Minibinder design review: DjlA N-terminal domain-containing protein

The target was a co-chaperone DjlA N-terminal domain-containing protein.

Target sequence: MSSGLLTISITIMTYNGKELAALIKLGIAMAQADGHVDKIEQIAIASELKNFGVNDANAPSLLAAAAIMNVSDAFGTVTAMDDEQKKYACGYLAAIMVADGEIADSEVKLWQLVCTLGSFPTMNISEALTFWTNH

Starting binder sequence: SEEDEKEVKELEREIKKGIEKRIKRLEKKIKEAGDEDTKKLLKLIKKFLKRVQSMMKEHPEPFKRALLVKKAANQ

In silico complex, binder last:
Amino acid sequence: MSSGLLTISITIMTYNGKELAALIKLGIAMAQADGHVDKIEQIAIASELKNFGVNDANAPSLLAAAAIMNVSDAFGTVTAMDDEQKKYACGYLAAIMVADGEIADSEVKLWQLVCTLGSFPTMNISEALTFWTNH
Amino acid sequence: SEEDEKEVKELEREIKKGIEKRIKRLEKKIKEAGDEDTKKLLKLIKKFLKRVQSMMKEHPEPFKRALLVKKAANQ
């Protein structure tokens, strides 16, 4: 039943299943770089994935796929996305970064690095959060 | 499973309490902010956390997904 992950693309027009798994992977990897993925970062990821079409039926398969995907494959996947997909991905990652209510310089640098490695549009944190929280 | 349901309930309690504390901490930082750009950013973060808080009141499903995120992060 793990093959159901790749058919998820029929449930949303923005991201296919491989892209969703890559976004989950990068979100977890970025959150873990701060030392741990705390419970607030966990709910932030879980809540924001609903905007991408993740639901109770597909979430277990997507999260399992993200768990075993390596970071290099995740970056390769997000680099291939179109500009609109990348814009939303950038905002998603910014939301995860700020989920604990703190902004450290190291977190901003990591977010900028991830966005650069994924070839995302250049946005500062305020632009990304304004876009994400208003849409 | 019964263990998963118990863990989800614990996560729900902890998350609701933690987000409330974070929002209060942000409100204090907003009052103390010295420049408008910092104040605007902190208000956006608060708006985001308020959105998560609102969704948690209406939907139990995010806590189930949060448990899956925790499990995925541990692999």
């Amino acid at each position: 039943m793990s093959s159901g992950l790749l058919t998820i693309s029929i449930t949303i027009m923005t991201y296919n299943g491989k892209e969703l798994a890559a976004l989950i992977k990068l979100g977890i990897a970025m959150a873990q770089a701060d030392g741990h993925v705390d419970k607030i970062e966990q709910i932030a990821i879980a809540s924001e994935l609903k905007n991408f079409g993740v639901n109770d039926a597909n979430a277990p398969s997507l999260l399992a796929a993200a768990a075993i995907m390596n970071v290099s494959d995740a970056f390769g996947t997000v680099t291939a996305m179109d500009d609109e997909q990348k814009k939303y991905a950038c905002g998603y990652l910014a939301a995860i970064m700020v989920a604990d209510g703190e902004i450290a310089d190291s977190e901003v640098k990591l977010w900028q690095l991830v966005c650069t490695l994924g070839s995302f549009p250049t946005m500062n944190i305020s632009e990304a959060l304004t876009f994400w929280t208003n849409h | 499973s019964e263990e998963d349901e118990k863990e989800v309930k614990e996560l729900e309690r902890e998350i609701k309490k933690g987000i409330e504390k974070r929002i209060k901490r942000l409100e204090k930082k907003i009052k103390e902010a010295g420049d408008e750009d910092t104040k605007k950013l902190l208000k956006l973060i608060k708006k985001f956390l308020k959105r998560v808080q609102s969704m948690m009141k209406e939907h139990p499903e995010p806590f189930k997904r949060a448990l899956l995120v925790k499990k995925a992060a541990n692999q």

All structures and binding effects described here were computed rather than measured.

The first round made R65W in the binder's third helix, where Arg65 had formed a salt bridge with target Asp56, touched Ala46 and Ala59, and hydrogen-bonded to the Ala46 backbone. Predicted affinity increased greatly, and the variant became the current lead. Trp65 lay against target Leu49, Lys50, Val54, Asn55, Asp56 and Ala59, with a hydrogen bond to Asp56. The broad indole probably buried more of this helix-and-loop surface while still offering a polar partner.

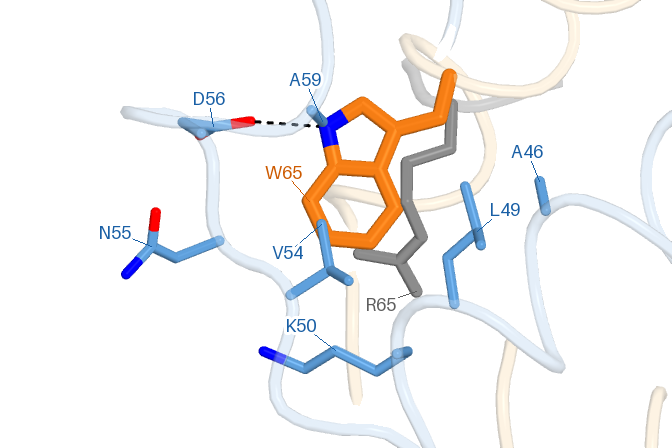
R65W, with the old side chain in gray, the new one in orange, and target Ala46, Leu49, Lys50, Val54, Asn55, Asp56 and Ala59 in blue. Throughout, dashed lines are the polar contacts of just the one model drawn; the text goes by what most predictions agree on, which may be fewer bonds.

Next came L11I/P62I. Leu11, in the binder's first helix, had touched target Lys39, and Pro62, in the third, target Ala46 and Lys50. Predicted binding was stronger, and both substitutions were carried forward. Ile11 only grazed Lys39, whereas Ile62 added target Ile43 and Ser47 to proline's contacts. That wider coverage may explain the gain, but neither substitution was tested alone.

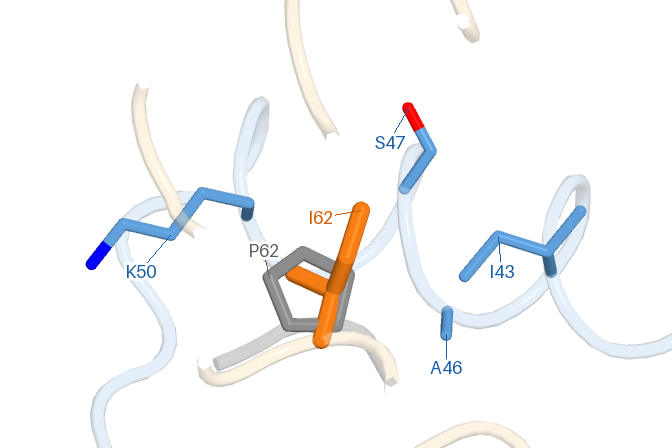
P62I beside target Ile43, Ala46, Ser47 and Lys50.

K29G removed a first-helix lysine that had formed a salt bridge with target Glu102. Predicted affinity was essentially unchanged, and the current lead stood. Glycine made no lasting target contact, suggesting that the bridge was worth little, as is common for charge pairs exposed to water.

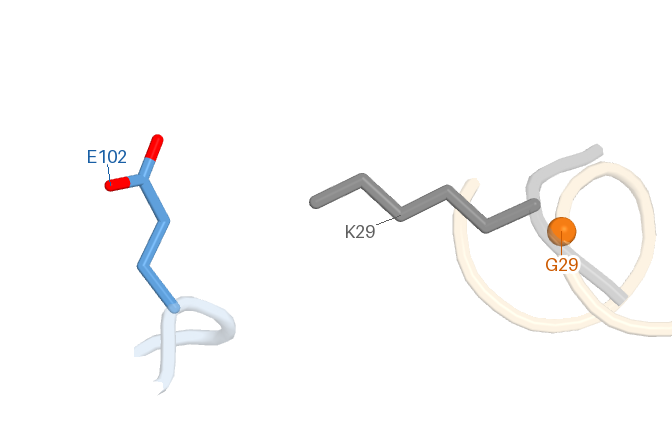
K29G with target Glu102.

L41T/A66S changed second-helix Leu41, which had rested on target Ile103, and third-helix Ala66, which had met target Gln42 and Ile43. The predicted effect was neutral, and the pair was not kept. Both new residues retained those partners, so small hydroxyl-bearing side chains appeared to fit.

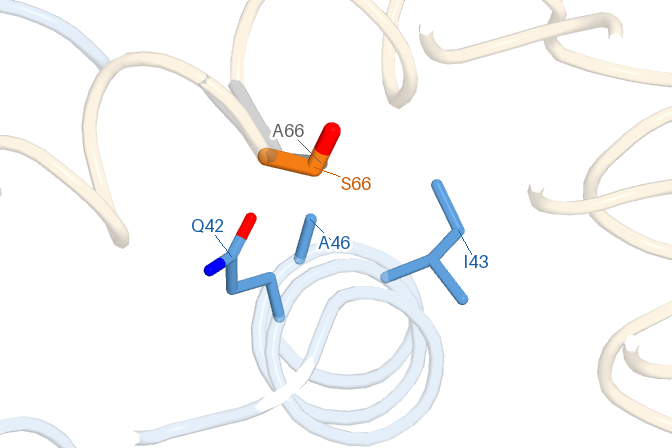
A66S near target Gln42, Ile43 and Ala46.

K29H/K70Q replaced two binder lysines, one paired with target Glu102 and the other, in the third helix, lying against target Gln42. Predicted binding stayed about level, leaving the current lead in place. His29 scarcely reached Glu102, again suggesting a dispensable salt bridge, while Gln70 preserved the Gln42 contact without a charge.

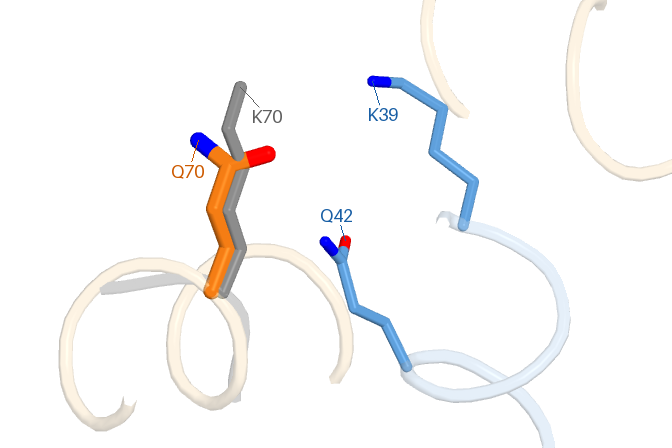
K70Q with target Lys39 and Gln42.

I15G removed a first-helix side chain that had touched target Lys39 and Ile43. The substitution was computed to be favorable and joined the current lead. Gly15 only brushed target Ile40 and Ile43, but binder Ile11 now reached Ile43, binder Val52 shifted from Ile43 to target Ala44, and binder Leu41 regained target Ile125. Less bulk may have let the helices settle differently, although other contacts were lost and the cause remained uncertain.

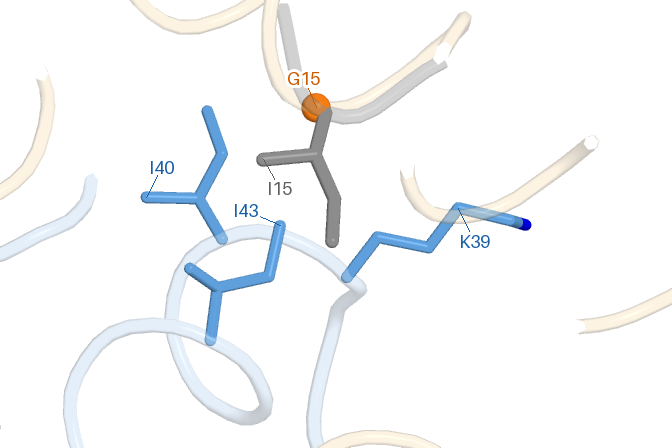
I15G beside target Lys39, Ile40 and Ile43.

In the binder's second helix, L49N replaced a leucine that had rested on target Ala99. Predicted affinity hardly moved, and leucine stayed. Asn49 hydrogen-bonded to the Ala99 backbone, perhaps making up for the lost nonpolar contact.

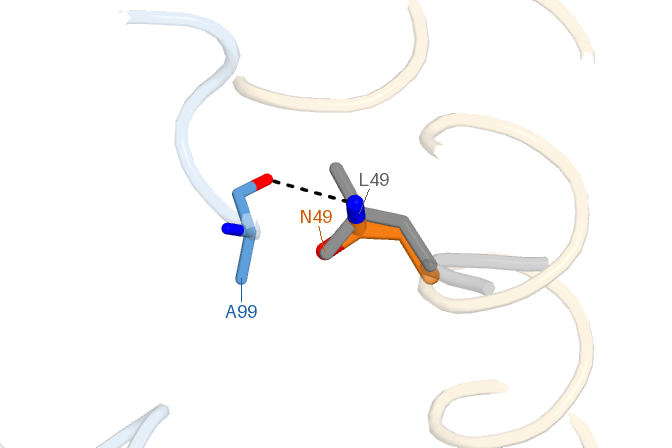
L49N with target Ala99.

S1N/V8I altered the binder's N-terminal residue and a first-helix valine, neither of which had been in steady contact with the target. The pair was computed to be neutral and was set aside. The new residues also stayed off the interface, which probably explained the result.

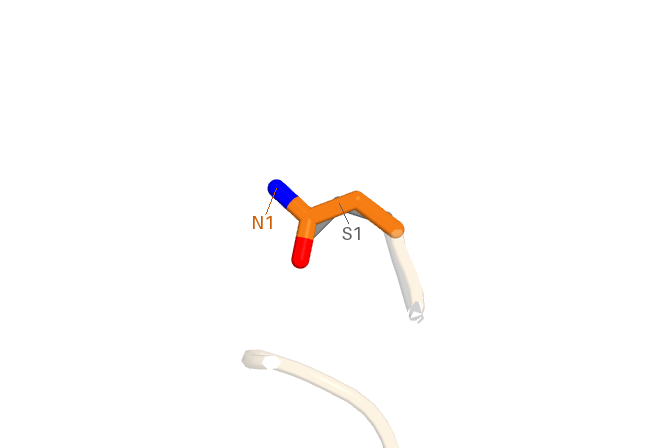
S1N, with no target residue near enough to draw.

W65R put arginine back in place of the binder tryptophan that had covered target Leu49, Lys50, Val54 through Asp56, and Ala59. Predicted binding was weaker, so Trp65 remained. Arg65 made a salt bridge with target Asp56 and a hydrogen bond to the Val54 backbone, but lay against only Asn55 and Ala59 and brought its positive charge near target Lys50. Reduced burial and charge repulsion probably outweighed the polar gains.

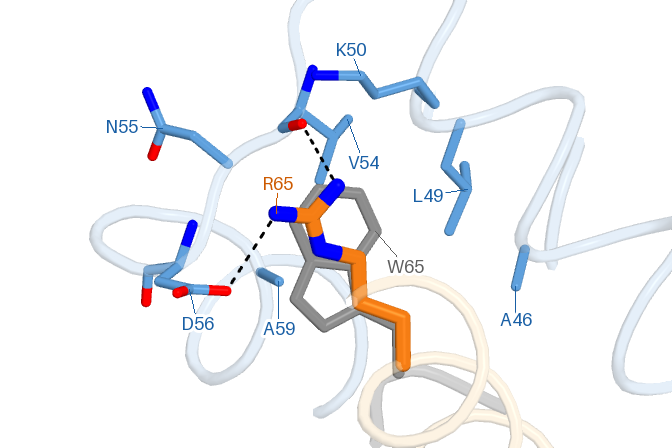
W65R among target Ala46, Leu49, Lys50, Val54, Asn55, Asp56 and Ala59.

L44S/A66N changed second-helix Leu44, which had touched target Ser126 and Leu129, and binder Ala66, next to target Gln42 and Ile43. Predicted affinity decreased sharply, and the pair was dropped. Ser44 made only glancing contact with target Leu129, Thr130 and Thr133. Asn66 kept alanine's partners, while binder Ile11 lost target Lys39 and Ile43. Lost hydrophobic cover at position 44, crowding at 66, or both could have been responsible.

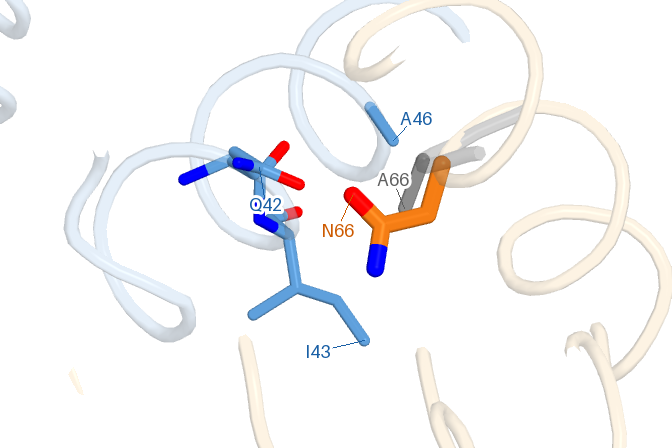
A66N near target Gln42, Ile43 and Ala46.

I62T exchanged the binder isoleucine that by then lay on target Ile43 and Ser47. There was no appreciable change in predicted binding, and Ile62 was retained. Thr62 met target Ser47 and Lys50, a fairly polar setting that plausibly suited its hydroxyl.

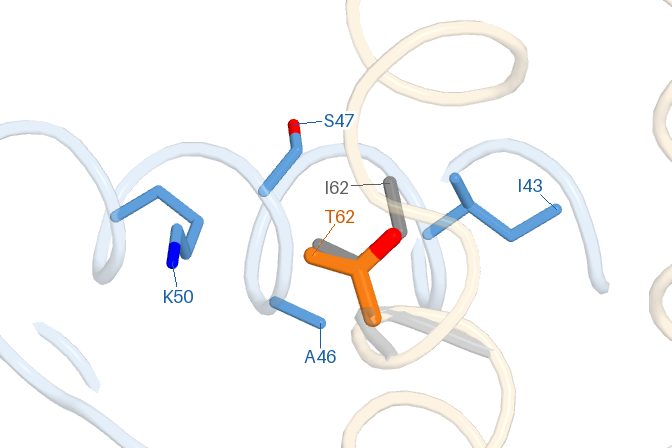
I62T beside target Ile43, Ala46, Ser47 and Lys50.

L41V shortened the binder leucine that had contacted target Ile103 and Ile125. Predicted affinity was similar, and the current lead was unchanged. Val41 held on to Ile103 and traded Ile125 for target Ser126. As with threonine earlier, a smaller branched residue seemed sufficient.

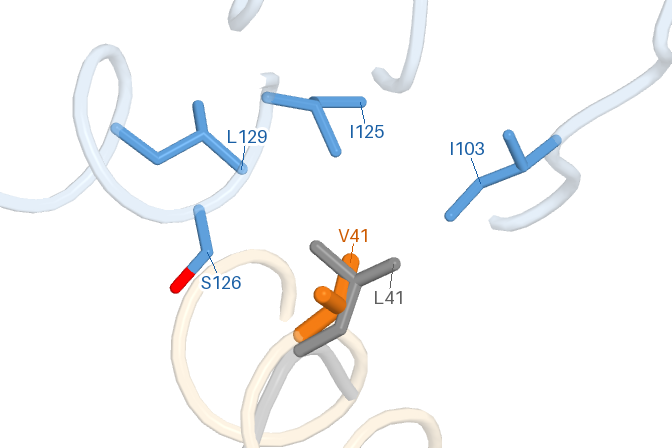
L41V with target Ile103, Ile125, Ser126 and Leu129.

F63N/V69Y changed two residues in the binder's third helix. Phe63 had leaned on target Ile43, and Val69 had sat among target Ile28, Gln42, Ile45 and Ala46. The pair was predicted to impair binding severely and was not carried forward. Asn63 barely reached Ile43, and binder Ile62 lost that contact too. Tyr69 touched target Ile24, Ile28, Gln42, Ile45 and Leu63 and hydrogen-bonded to the Ile28 backbone. Uncovering Ile43 or forcing a large ring into valine's space may have been costly, but the round could not separate the two.

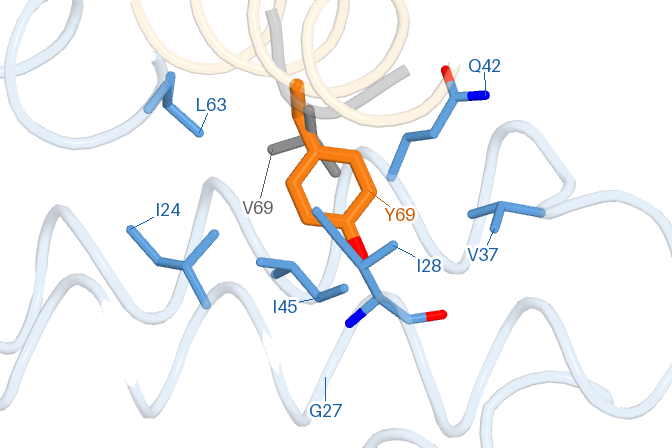
V69Y among target Ile24, Gly27, Ile28, Val37, Gln42, Ile45 and Leu63.

I45V trimmed a second-helix isoleucine that had touched target Val98 and Ile103. The predicted effect was negligible, and isoleucine stayed. Val45 kept only Val98; continued coverage of Ile103 by binder Leu41 may have cushioned the loss.

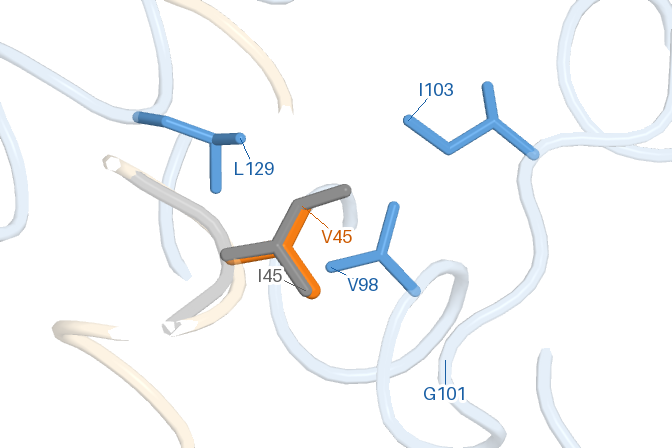
I45V with target Val98, Gly101, Ile103 and Leu129.

L26H replaced a first-helix leucine that had only skimmed target Gly101. Predicted binding was much the same, so the substitution was not adopted. His26 made fuller contact with Gly101 while binder Leu49 lost target Ala99, possibly an even trade along this target loop.

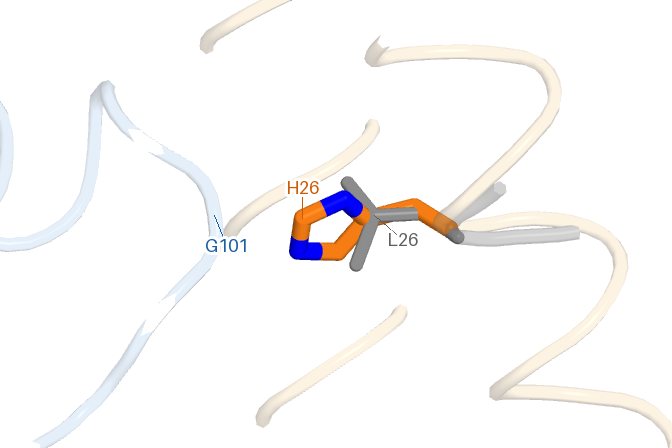
L26H beside target Gly101.

R22V removed a first-helix arginine that had formed a salt bridge with target Asp38, touched Ile40 and Asp100, and hydrogen-bonded to the Ala99 backbone. Predicted affinity held roughly steady, and the current lead kept Arg22. Val22 touched only Asp100, but binder Arg25 gained a hydrogen bond to that residue's backbone, which may have partly compensated.

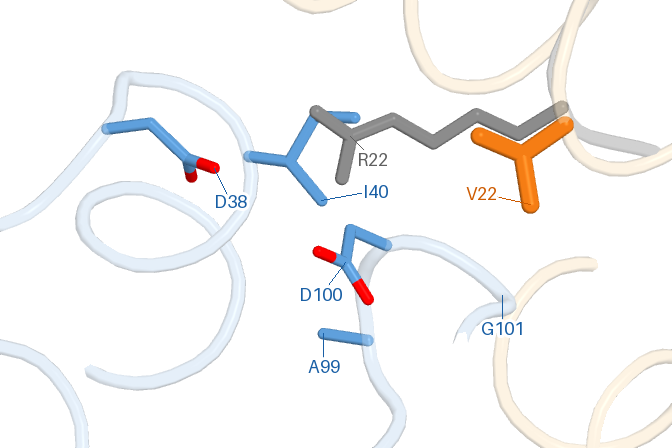
R22V with target Asp38, Ile40, Ala99, Asp100 and Gly101.

R51I replaced a second-helix arginine that had lain against target Trp132 and hydrogen-bonded to its backbone. The substitution was computed to make little difference and was left out. Ile51 still touched Trp132, suggesting that nonpolar contact could serve there without the hydrogen bond.

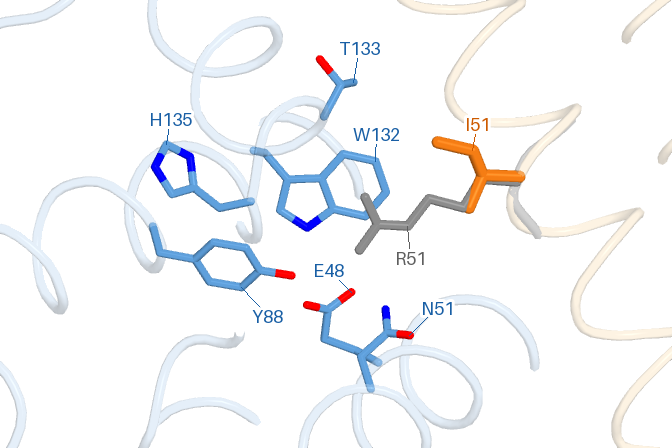
R51I near target Glu48, Asn51, Tyr88, Trp132, Thr133 and His135.

The best design overall carried L11I/I15G/P62I/R65W. Its predicted binding was far stronger than that of the starting design, and its interface was modelled with confidence.

Final binder sequence: SEEDEKEVKEIEREGKKGIEKRIKRLEKKIKEAGDEDTKKLLKLIKKFLKRVQSMMKEHPEIFKWALLVKKAANQ

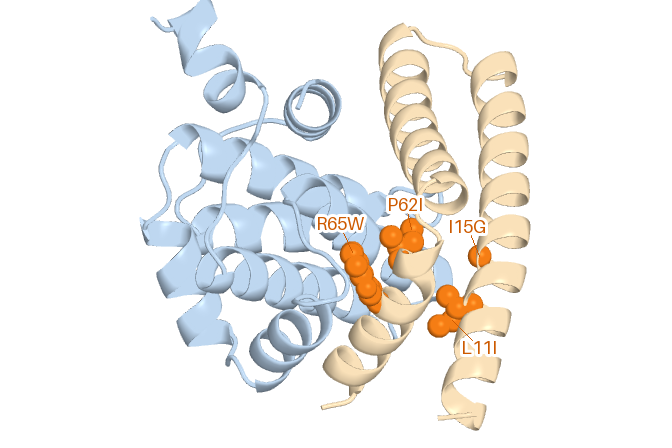
The final complex, with the target in pale blue, the binder in pale orange, and side chains that differ from the start as orange spheres.

The predictions most clearly favored tryptophan over arginine at binder position 65, where the ring covered the target surface between Leu49 and Ala59 and hydrogen-bonded to Asp56. They also favored glycine over isoleucine at binder position 15, and isoleucines at 11 and 62 as a pair, although threonine served about as well at 62. Binder Phe48, against target Ala44, Ala95, Ala99 and Trp132, looked central but was never varied.

The two large predicted losses argued for keeping hydrophobic Leu44, Phe63 and Val69 on the binder, with a small residue at 66, and for avoiding L44S/A66N and F63N/V69Y, though that evidence came only from pairs. Binder positions 22, 26, 29, 41, 45, 49, 51 and 70 tolerated the substitutions tried. On the whole, the predictions favored well-fitted nonpolar coverage of this target and depended little on the individual salt bridges that were tested.